The target was the SCP-like protein from Ancylostoma.

Target sequence: MTDEMEKTAENMHNYYRRLIATGWAEDPKSIYAPRASKMNYVKFDCDNLAAPMKAAINKCQVPAEAPGQNVHVVGTWDISRQAALEEAITAWYEGLEKGGGLGEDNTYSAEVEANKMLKQYATLANDEVSAVGCAVKTCQAQGNTIVACKYDVQPFLDDPIYTVGKPCSECSKNTNNKQCEADSLKALCVA

Starting binder sequence: MKLSKEEVKKVIEIEENNKTSTKDTEEEKKLLIKYREVFKEKGFKKEDLFKIKSEEEFLKILQ

Folding the sequences together gives this model.
Amino acid sequence: MTDEMEKTAENMHNYYRRLIATGWAEDPKSIYAPRASKMNYVKFDCDNLAAPMKAAINKCQVPAEAPGQNVHVVGTWDISRQAALEEAITAWYEGLEKGGGLGEDNTYSAEVEANKMLKQYATLANDEVSAVGCAVKTCQAQGNTIVACKYDVQPFLDDPIYTVGKPCSECSKNTNNKQCEADSLKALCVA
Amino acid sequence: MKLSKEEVKKVIEIEENNKTSTKDTEEEKKLLIKYREVFKEKGFKKEDLFKIKSEEEFLKILQ
Repeated sequence: MTDEMEKTAENMHNYYRRLIATGWAEDPKSIYAPRASKMNYVKFDCDNLAAPMKAAINKCQVPAEAPGQNVHVVGTWDISRQAALEEAITAWYEGLEKGGGLGEDNTYSAEVEANKMLKQYATLANDEVSAVGCAVKTCQAQGNTIVACKYDVQPFLDDPIYTVGKPCSECSKNTNNKQCEADSLKALCVA
Repeated sequence: MKLSKEEVKKVIEIEENNKTSTKDTEEEKKLLIKYREVFKEKGFKKEDLFKIKSEEEFLKILQ
């Protein structure tokens, strides 16, 4: 992963998390997903999160499903690592709409965990996540490209995926990120 | 479809960091849905959300 790719992973996660937190995520069950009251800003973590993902994919094996990670396989090796990373993060976010939606309840239920698309969305959208690390491997012999991201927190059965409410209204309840960002949407909690 | 001037002002109040309550009312939820549908109907994309800086810009877009 280059510095540019690390910035892409961080910026795209925060872009989608801002859309979620402000109620712009489309949901077939509720028209739009509910707003989030304490959605964390996400920072890229090379040593604790990216390095394990790099090790897991460096031999072109697709990692086994595990809590607190997302894996995306692009069906071609002939794609840039940057474009594969962008496709992966977009696909995980789109898992809400394409996976059939969550509705207003916004619960990480057994049904959600059993639905790959909803599970991938829920992993990205978890408001307690504050760090992400990613790796990308071009696998010419296998004809694919593997993208894997690991998160510092995993969703748990029957917990809310995120706390519902007005953006930033409950940042003070986070462990570390107790302030609202100064960004134009004022959607994410920061230190 | 369009928002009235009063509806635009209400959207801005809901979107600003005015934290007397942490939850959206049913009325606020309905207005936000209308706002998002008008925004999309006028051809604006979600990326354009980051470009809106003032009440005047909101009025121009949503009326």

All structures and binding outcomes described here were computed, and none was measured.

## Candidate 1

Ile14→Tyr + Lys19→Leu gave a poorer predicted binder than the starting design. In helix 1, Tyr14 formed a backbone hydrogen bond to target Arg35, which the isoleucine had only grazed. Leu19, in the following loop, brushed target Lys166, while binder Asp24 stopped resting against that lysine. These small changes did not clearly explain the decline.

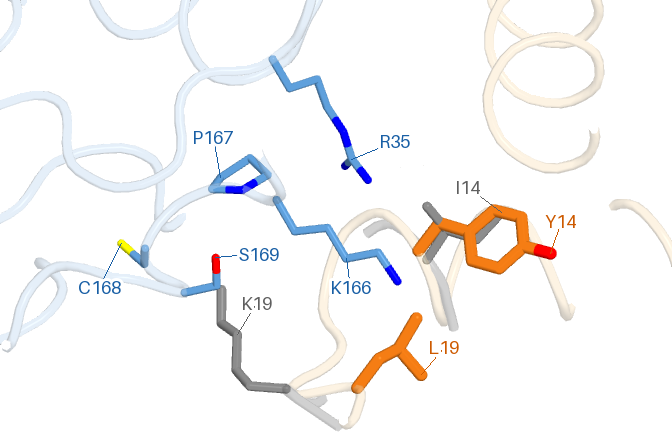
Ile14→Tyr and Lys19→Leu near target Arg35 and Lys166, with old side chains in gray, new ones in orange and target residues in blue. In every panel, a dashed line is a polar contact in that particular model; a bond that most other predictions lack is treated as absent in the text.

## Candidate 2

Arg36→Trp + Glu47→Lys was predicted to be very harmful, and no reliable binding mode emerged. In the parent, Arg36 of helix 2 hydrogen-bonded to the backbone of target Thr22 and Gly23 and lay against target Trp24 and Tyr32. Glu47 of helix 3 hydrogen-bonded to target Tyr15. A rigid indole probably could not reproduce the arginine's bonds, although the charge reversal at position 47 may also have mattered.

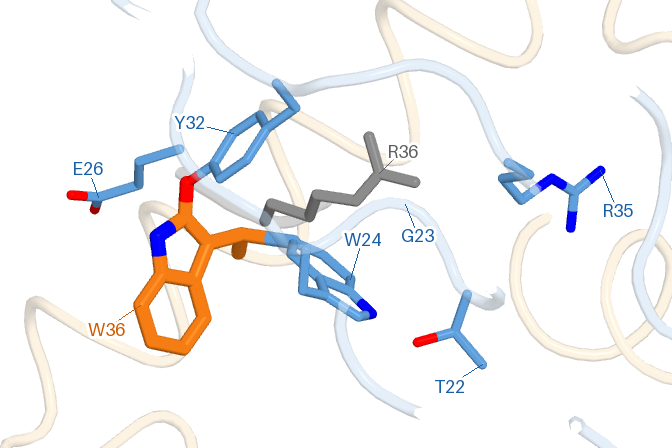
Arg36→Trp among target Thr22, Gly23, Trp24, Tyr32 and Arg35.

## Candidate 3

With Glu28→Val + Leu49→Tyr, the design underperformed badly in silico. Valine in helix 2 gave up the salt bridge between Glu28 and target Lys166. Tyr49 in helix 3 kept the leucine's contact with target Trp24 and reached target Thr22, but the binder's own Thr22 detached from target Lys166, Ser169 and Glu170. The lost charge pair and the bulkier ring were both plausible causes.

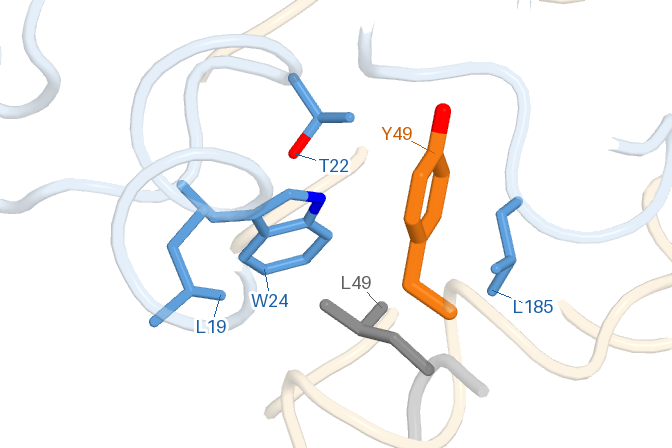
Leu49→Tyr beside target Leu19, Thr22, Trp24 and Leu185.

## Candidate 4

Lys29→Asp + Lys40→Arg, both in helix 2, produced a much poorer predicted binder that could not be placed with confidence. Lys29 had sat at the edge of target Glu104, where an aspartate might be repelled. Lys40 had formed a salt bridge with target Glu26 and a hydrogen bond to target Tyr32. Arginine preserved the charge, but its broader tip may have fitted less well.

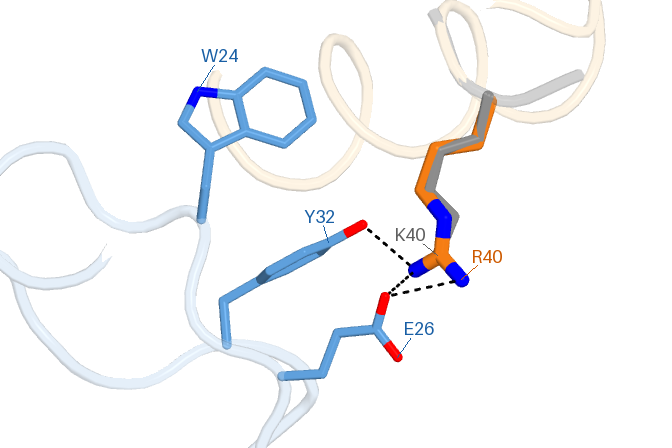
Lys40→Arg near target Trp24, Glu26 and Tyr32.

## Candidate 5

The helix 2 pair Glu28→Leu + Glu37→Asp was predicted to be strongly harmful, leaving the bound arrangement uncertain. Leucine could not replace the salt bridge to target Lys166. Glu37 had leaned on target Tyr32 and hydrogen-bonded to it, and aspartate, one methylene shorter, may have lacked the reach.

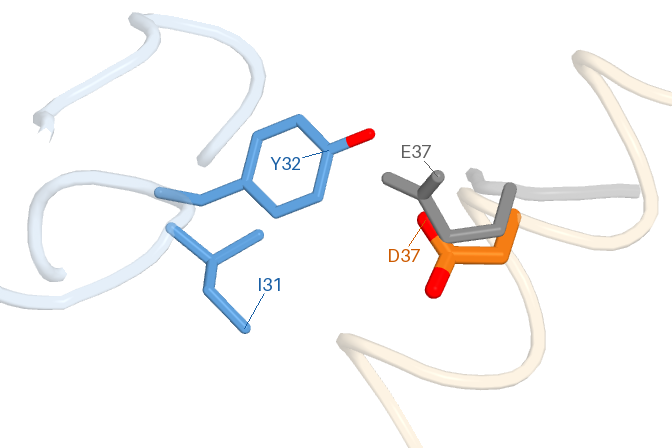
Glu37→Asp next to target Ile31 and Tyr32.

## Candidate 6

Glu15→Leu + Thr20→Ser outperformed the parent in silico and was carried forward. Leu15 in helix 1 surrendered a salt bridge with target Arg35, while Ser20 settled against target Lys166, where the threonine had made no lasting contact. Binder Lys23 and Lys29 gained packing with target Val164 and Glu104, respectively, and binder Thr22 lost its hold on target Lys166, Ser169 and Glu170. The smaller serine may have let the loop reseat, but neither edit was tested alone.

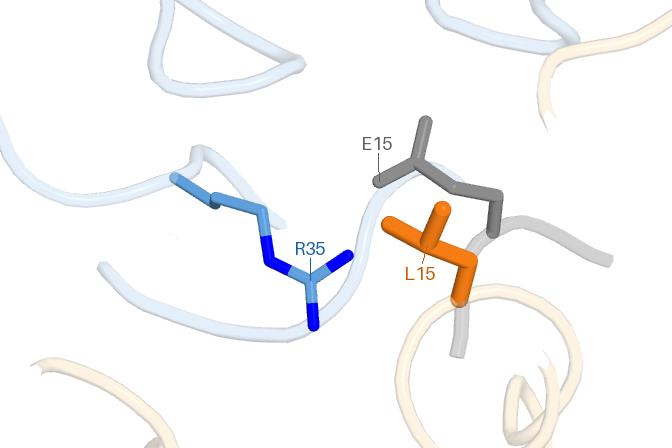
Glu15→Leu beside target Arg35.

## Candidate 7

Asp24→Leu + Ile33→Glu fell far short of the new parent as a predicted binder, with no dependable model of the complex. The loop residue Asp24 had paired with target Arg35, and Ile33 in helix 2 had rested on target Ile31. The edits thus put a nonpolar group opposite a charge and a charge opposite a nonpolar group, either of which could have been costly.

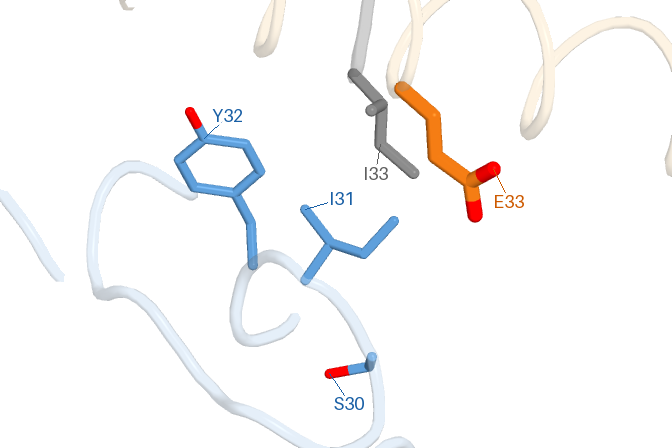
Ile33→Glu near target Ser30, Ile31 and Tyr32, with the variant superimposed on the parent's pose.

## Candidate 8

Ser20→Trp + Tyr35→Ala underperformed severely in silico, and its position on the target was unresolved. Tryptophan may have been too large for the loop site against target Lys166. Alanine in helix 2 removed an aromatic ring that had covered part of target Trp24.

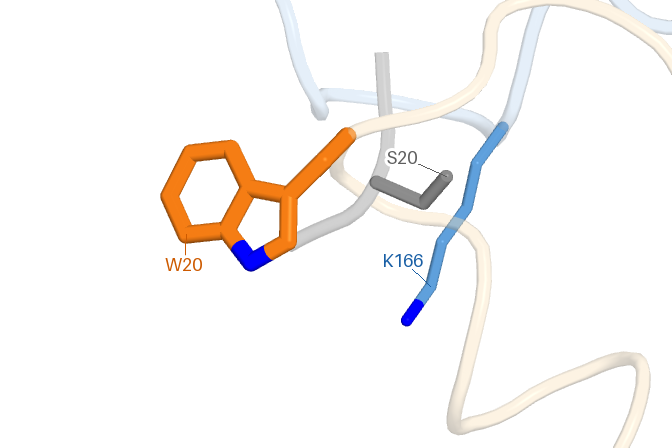
Ser20→Trp next to target Lys166.

## Candidate 9

A much poorer predicted binder resulted from the loop edits Asn17→Gln + Lys23→Tyr. Where asparagine had skimmed target Lys166, Gln17 touched target Lys186 and hydrogen-bonded to its backbone. Tyr23 met target Val164, as the lysine had. However, binder Glu28 lost its salt bridge with target Lys166, and binder Lys46 its hydrogen bond to the backbone of target Trp24. These indirect losses may have outweighed the gains.

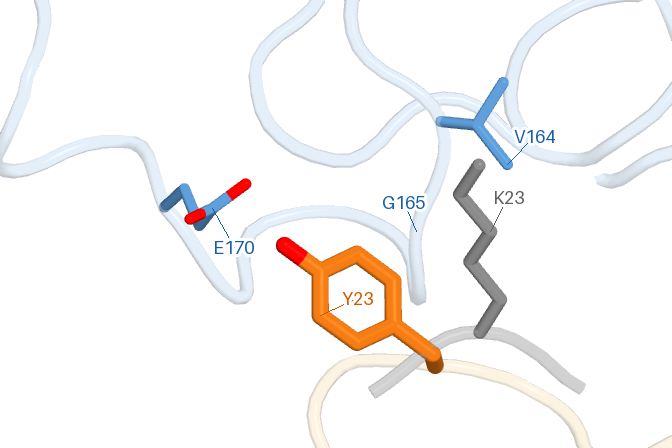
Lys23→Tyr near target Val164, Gly165 and Glu170.

## Candidate 10

Asn17→Lys + Ser20→Thr was predicted to be highly harmful. Lys17 gained a backbone hydrogen bond to target Lys166, but the restored Thr20 lacked the serine's contact there. Binder Lys23 left target Val164, and the salt bridge from binder Glu28 to target Lys166 again broke. The result was consistent with serine suiting position 20, though added positive charge near the target lysine could also have contributed.

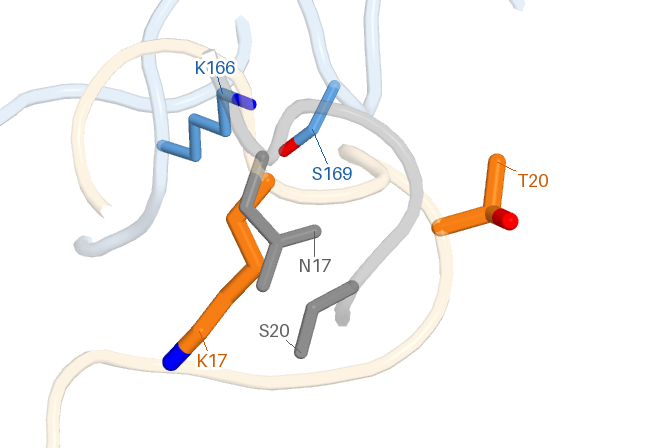
Asn17→Lys and Ser20→Thr beside target Lys166 and Ser169.

## Candidate 11

Asn17→Ser + Ile52→Lys was predicted to be harmless, performing about as well as the parent, which was retained. Ser17 remained marginal to target Lys166, while Lys52, in the loop after helix 3, made fuller contact with target Ser184 than isoleucine had. Binder Glu16 and Asn18 engaged target Lys186, but binder Lys46 withdrew from target Leu19 and Trp24. The gains and losses may have cancelled.

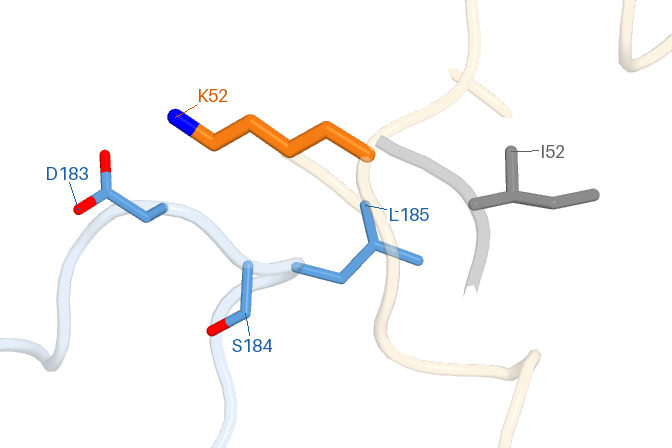
Ile52→Lys near target Asp183, Ser184 and Leu185, with the parent superimposed on the new pose.

## Candidate 12

Thr22→Lys + Phe58→Trp yielded a better predicted binder, which became the parent. The edited residues' own contacts did not explain this: position 22 in the loop only grazed target Lys166, and position 58 in helix 4 had no persistent target contact, before or after. Elsewhere, binder Leu15 reached target Leu185 and binder Asn18 met target Cys168 and Lys186, although some contacts from helices 2 and 3 lapsed. An indirect effect on the binder's shape was possible.

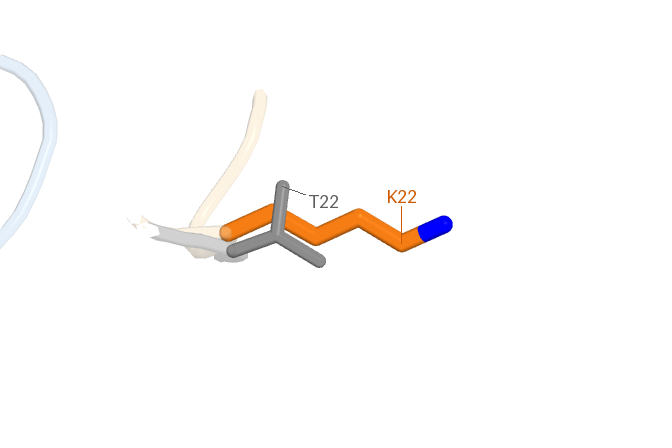
Thr22→Lys, with no target residue near enough to be drawn.

## Candidate 13

Leu15→Pro + Tyr35→Glu underperformed the parent by a wide margin in silico. Pro15 lay against target Lys166 and Ser169 instead of Leu185, and binder Asn18 lost target Cys168 and Lys186, perhaps because proline distorted helix 1. Glu35 still touched target Trp24, but without the tyrosine's aromatic surface or hydrogen bond.

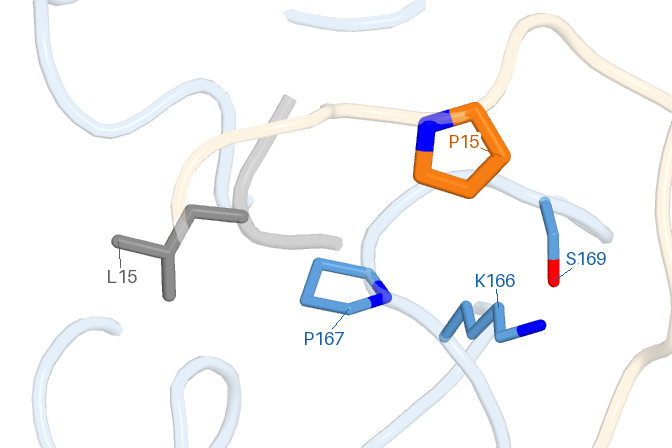
Leu15→Pro near target Lys166, Pro167 and Ser169, with the parent overlaid on the new pose.

## Candidate 14

Arg36→Leu + Lys46→His was predicted to be harmful. Leu36 stayed against target Trp24 and Tyr32 but could not supply the arginine's hydrogen bonds to the target backbone. His46 in helix 3 kept contact with target Leu19 and Trp24, touched target Arg18 and hydrogen-bonded to target Thr22, but gave up the salt bridge with target Glu26. Binder Leu15 and Asn18 also lost their new contacts. Packing apparently did not compensate for these losses.

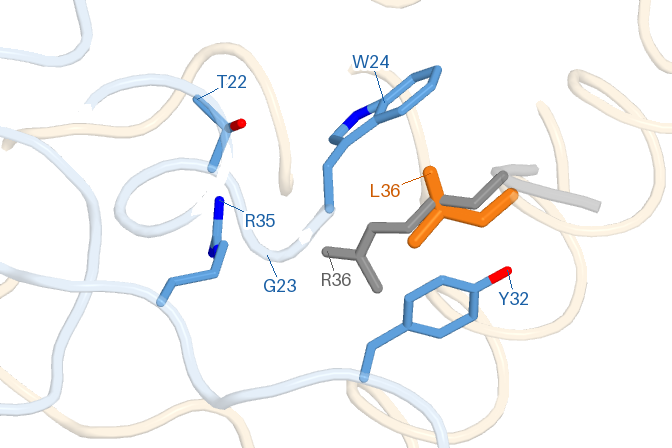
Arg36→Leu among target Thr22, Gly23, Trp24, Tyr32 and Arg35.

## Candidate 15

The design carrying Lys22→Thr + Arg36→Gln was a far poorer predicted binder. Binder Thr22 recovered its original contacts with target Lys166, Ser169 and Glu170, while binder Asn18 and Ser20 lost packing against the target. Gln36 retained the hydrogen bond to the backbone of target Gly23 but not that to target Thr22. The shorter, neutral amide seemed only a partial substitute for arginine, though the loop rearrangement could have shared the blame.

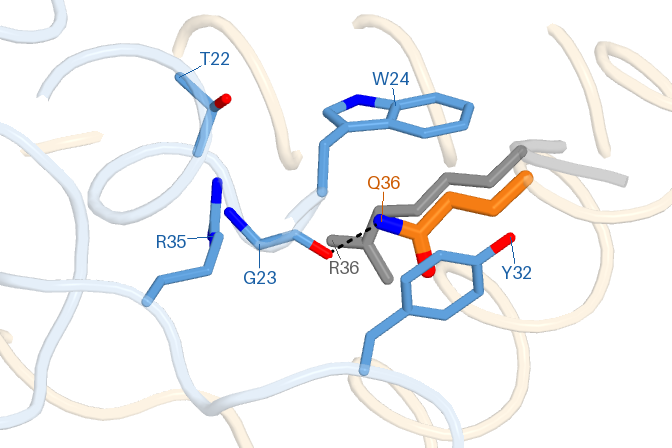
Arg36→Gln beside target Thr22, Gly23, Trp24, Tyr32 and Arg35.

## Candidate 16

In helix 3, Lys46→Arg + Glu47→Ile underperformed heavily in silico. Arg46 still lay against target Leu19 and Trp24, yet despite its charge it did not keep the salt bridge with target Glu26. Ile47 lost the glutamate's contact with target Tyr15. Binder Leu15 and Asn18 also disengaged, suggesting a disturbance beyond the edited helix.

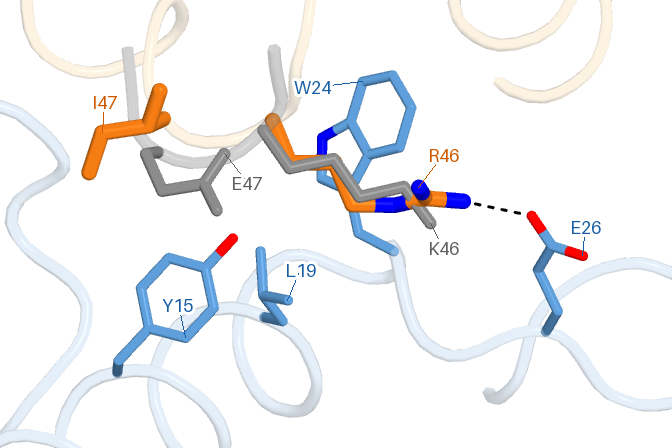
Lys46→Arg and Glu47→Ile near target Tyr15, Leu19, Trp24 and Glu26.

## Candidate 17

Leu15→Glu + Arg36→Gly was predicted to be severely harmful, and no credible complex was obtained. Glutamate returned a charge to a position that now contacted the nonpolar target Leu185. Glycine removed the whole side chain that had bonded to target Thr22 and Gly23, and may also have loosened helix 2.

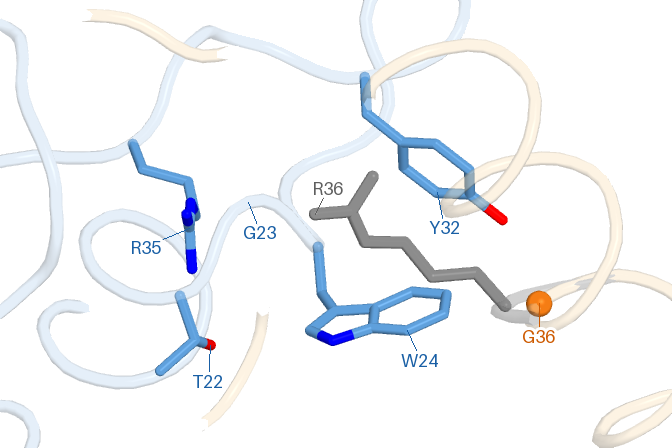
Arg36→Gly near target Thr22, Gly23, Trp24, Tyr32 and Arg35.

## Resulting design and target preferences

Candidate 12 was the best design overall, carrying Glu15→Leu + Thr20→Ser + Thr22→Lys + Phe58→Trp. It was a far better predicted binder than the starting design, and its interface was modelled with confidence.

Final binder sequence: MKLSKEEVKKVIEILENNKSSKKDTEEEKKLLIKYREVFKEKGFKKEDLFKIKSEEEWLKILQ

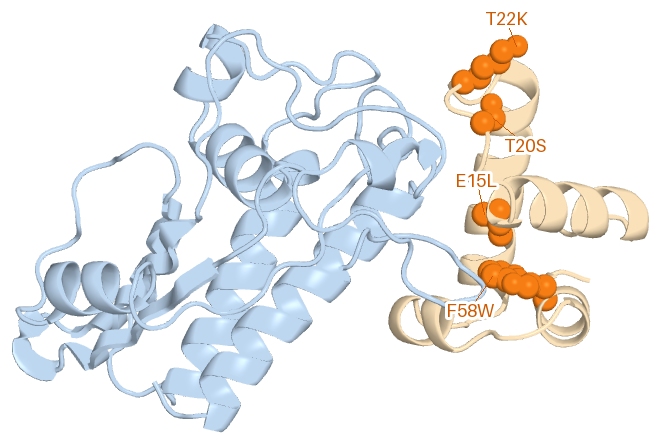
The final complex, with the target in pale blue, the binder in pale orange and side chains that differ from the start as orange spheres.

Because edits came in pairs, preferences at single positions remained inferences. The predictions favored surrounding target Trp24 with aromatic or long aliphatic groups, supplied by binder Tyr35, Phe39, Leu49 and the stems of Arg36, Lys40 and Lys46. They also favored nonpolar residues at binder positions 15 and 50 against target Leu185, and at 33 against target Ile31. Arginine appeared to suit position 36, where it combined packing with hydrogen bonds to the target backbone; every candidate that replaced it declined.

Around this core, the predictions favored complementary charges: binder Asp24 and Glu28 facing target Arg35 and Lys166, binder Lys40 and Lys46 facing target Glu26, and binder Lys29 facing target Glu104. Binder Glu37 and Glu47 suited target Tyr32 and Tyr15, respectively, and a small serine suited position 20. The changes to avoid, on this computed evidence, were removing or reversing those charges, stripping the aromatic ring from position 35, and placing bulk at position 20 or proline at 15. Even lysine-to-arginine and glutamate-to-aspartate swaps at the interface appeared only in much poorer predicted binders, suggesting that this target called for the right side-chain length and shape as well as the right charge.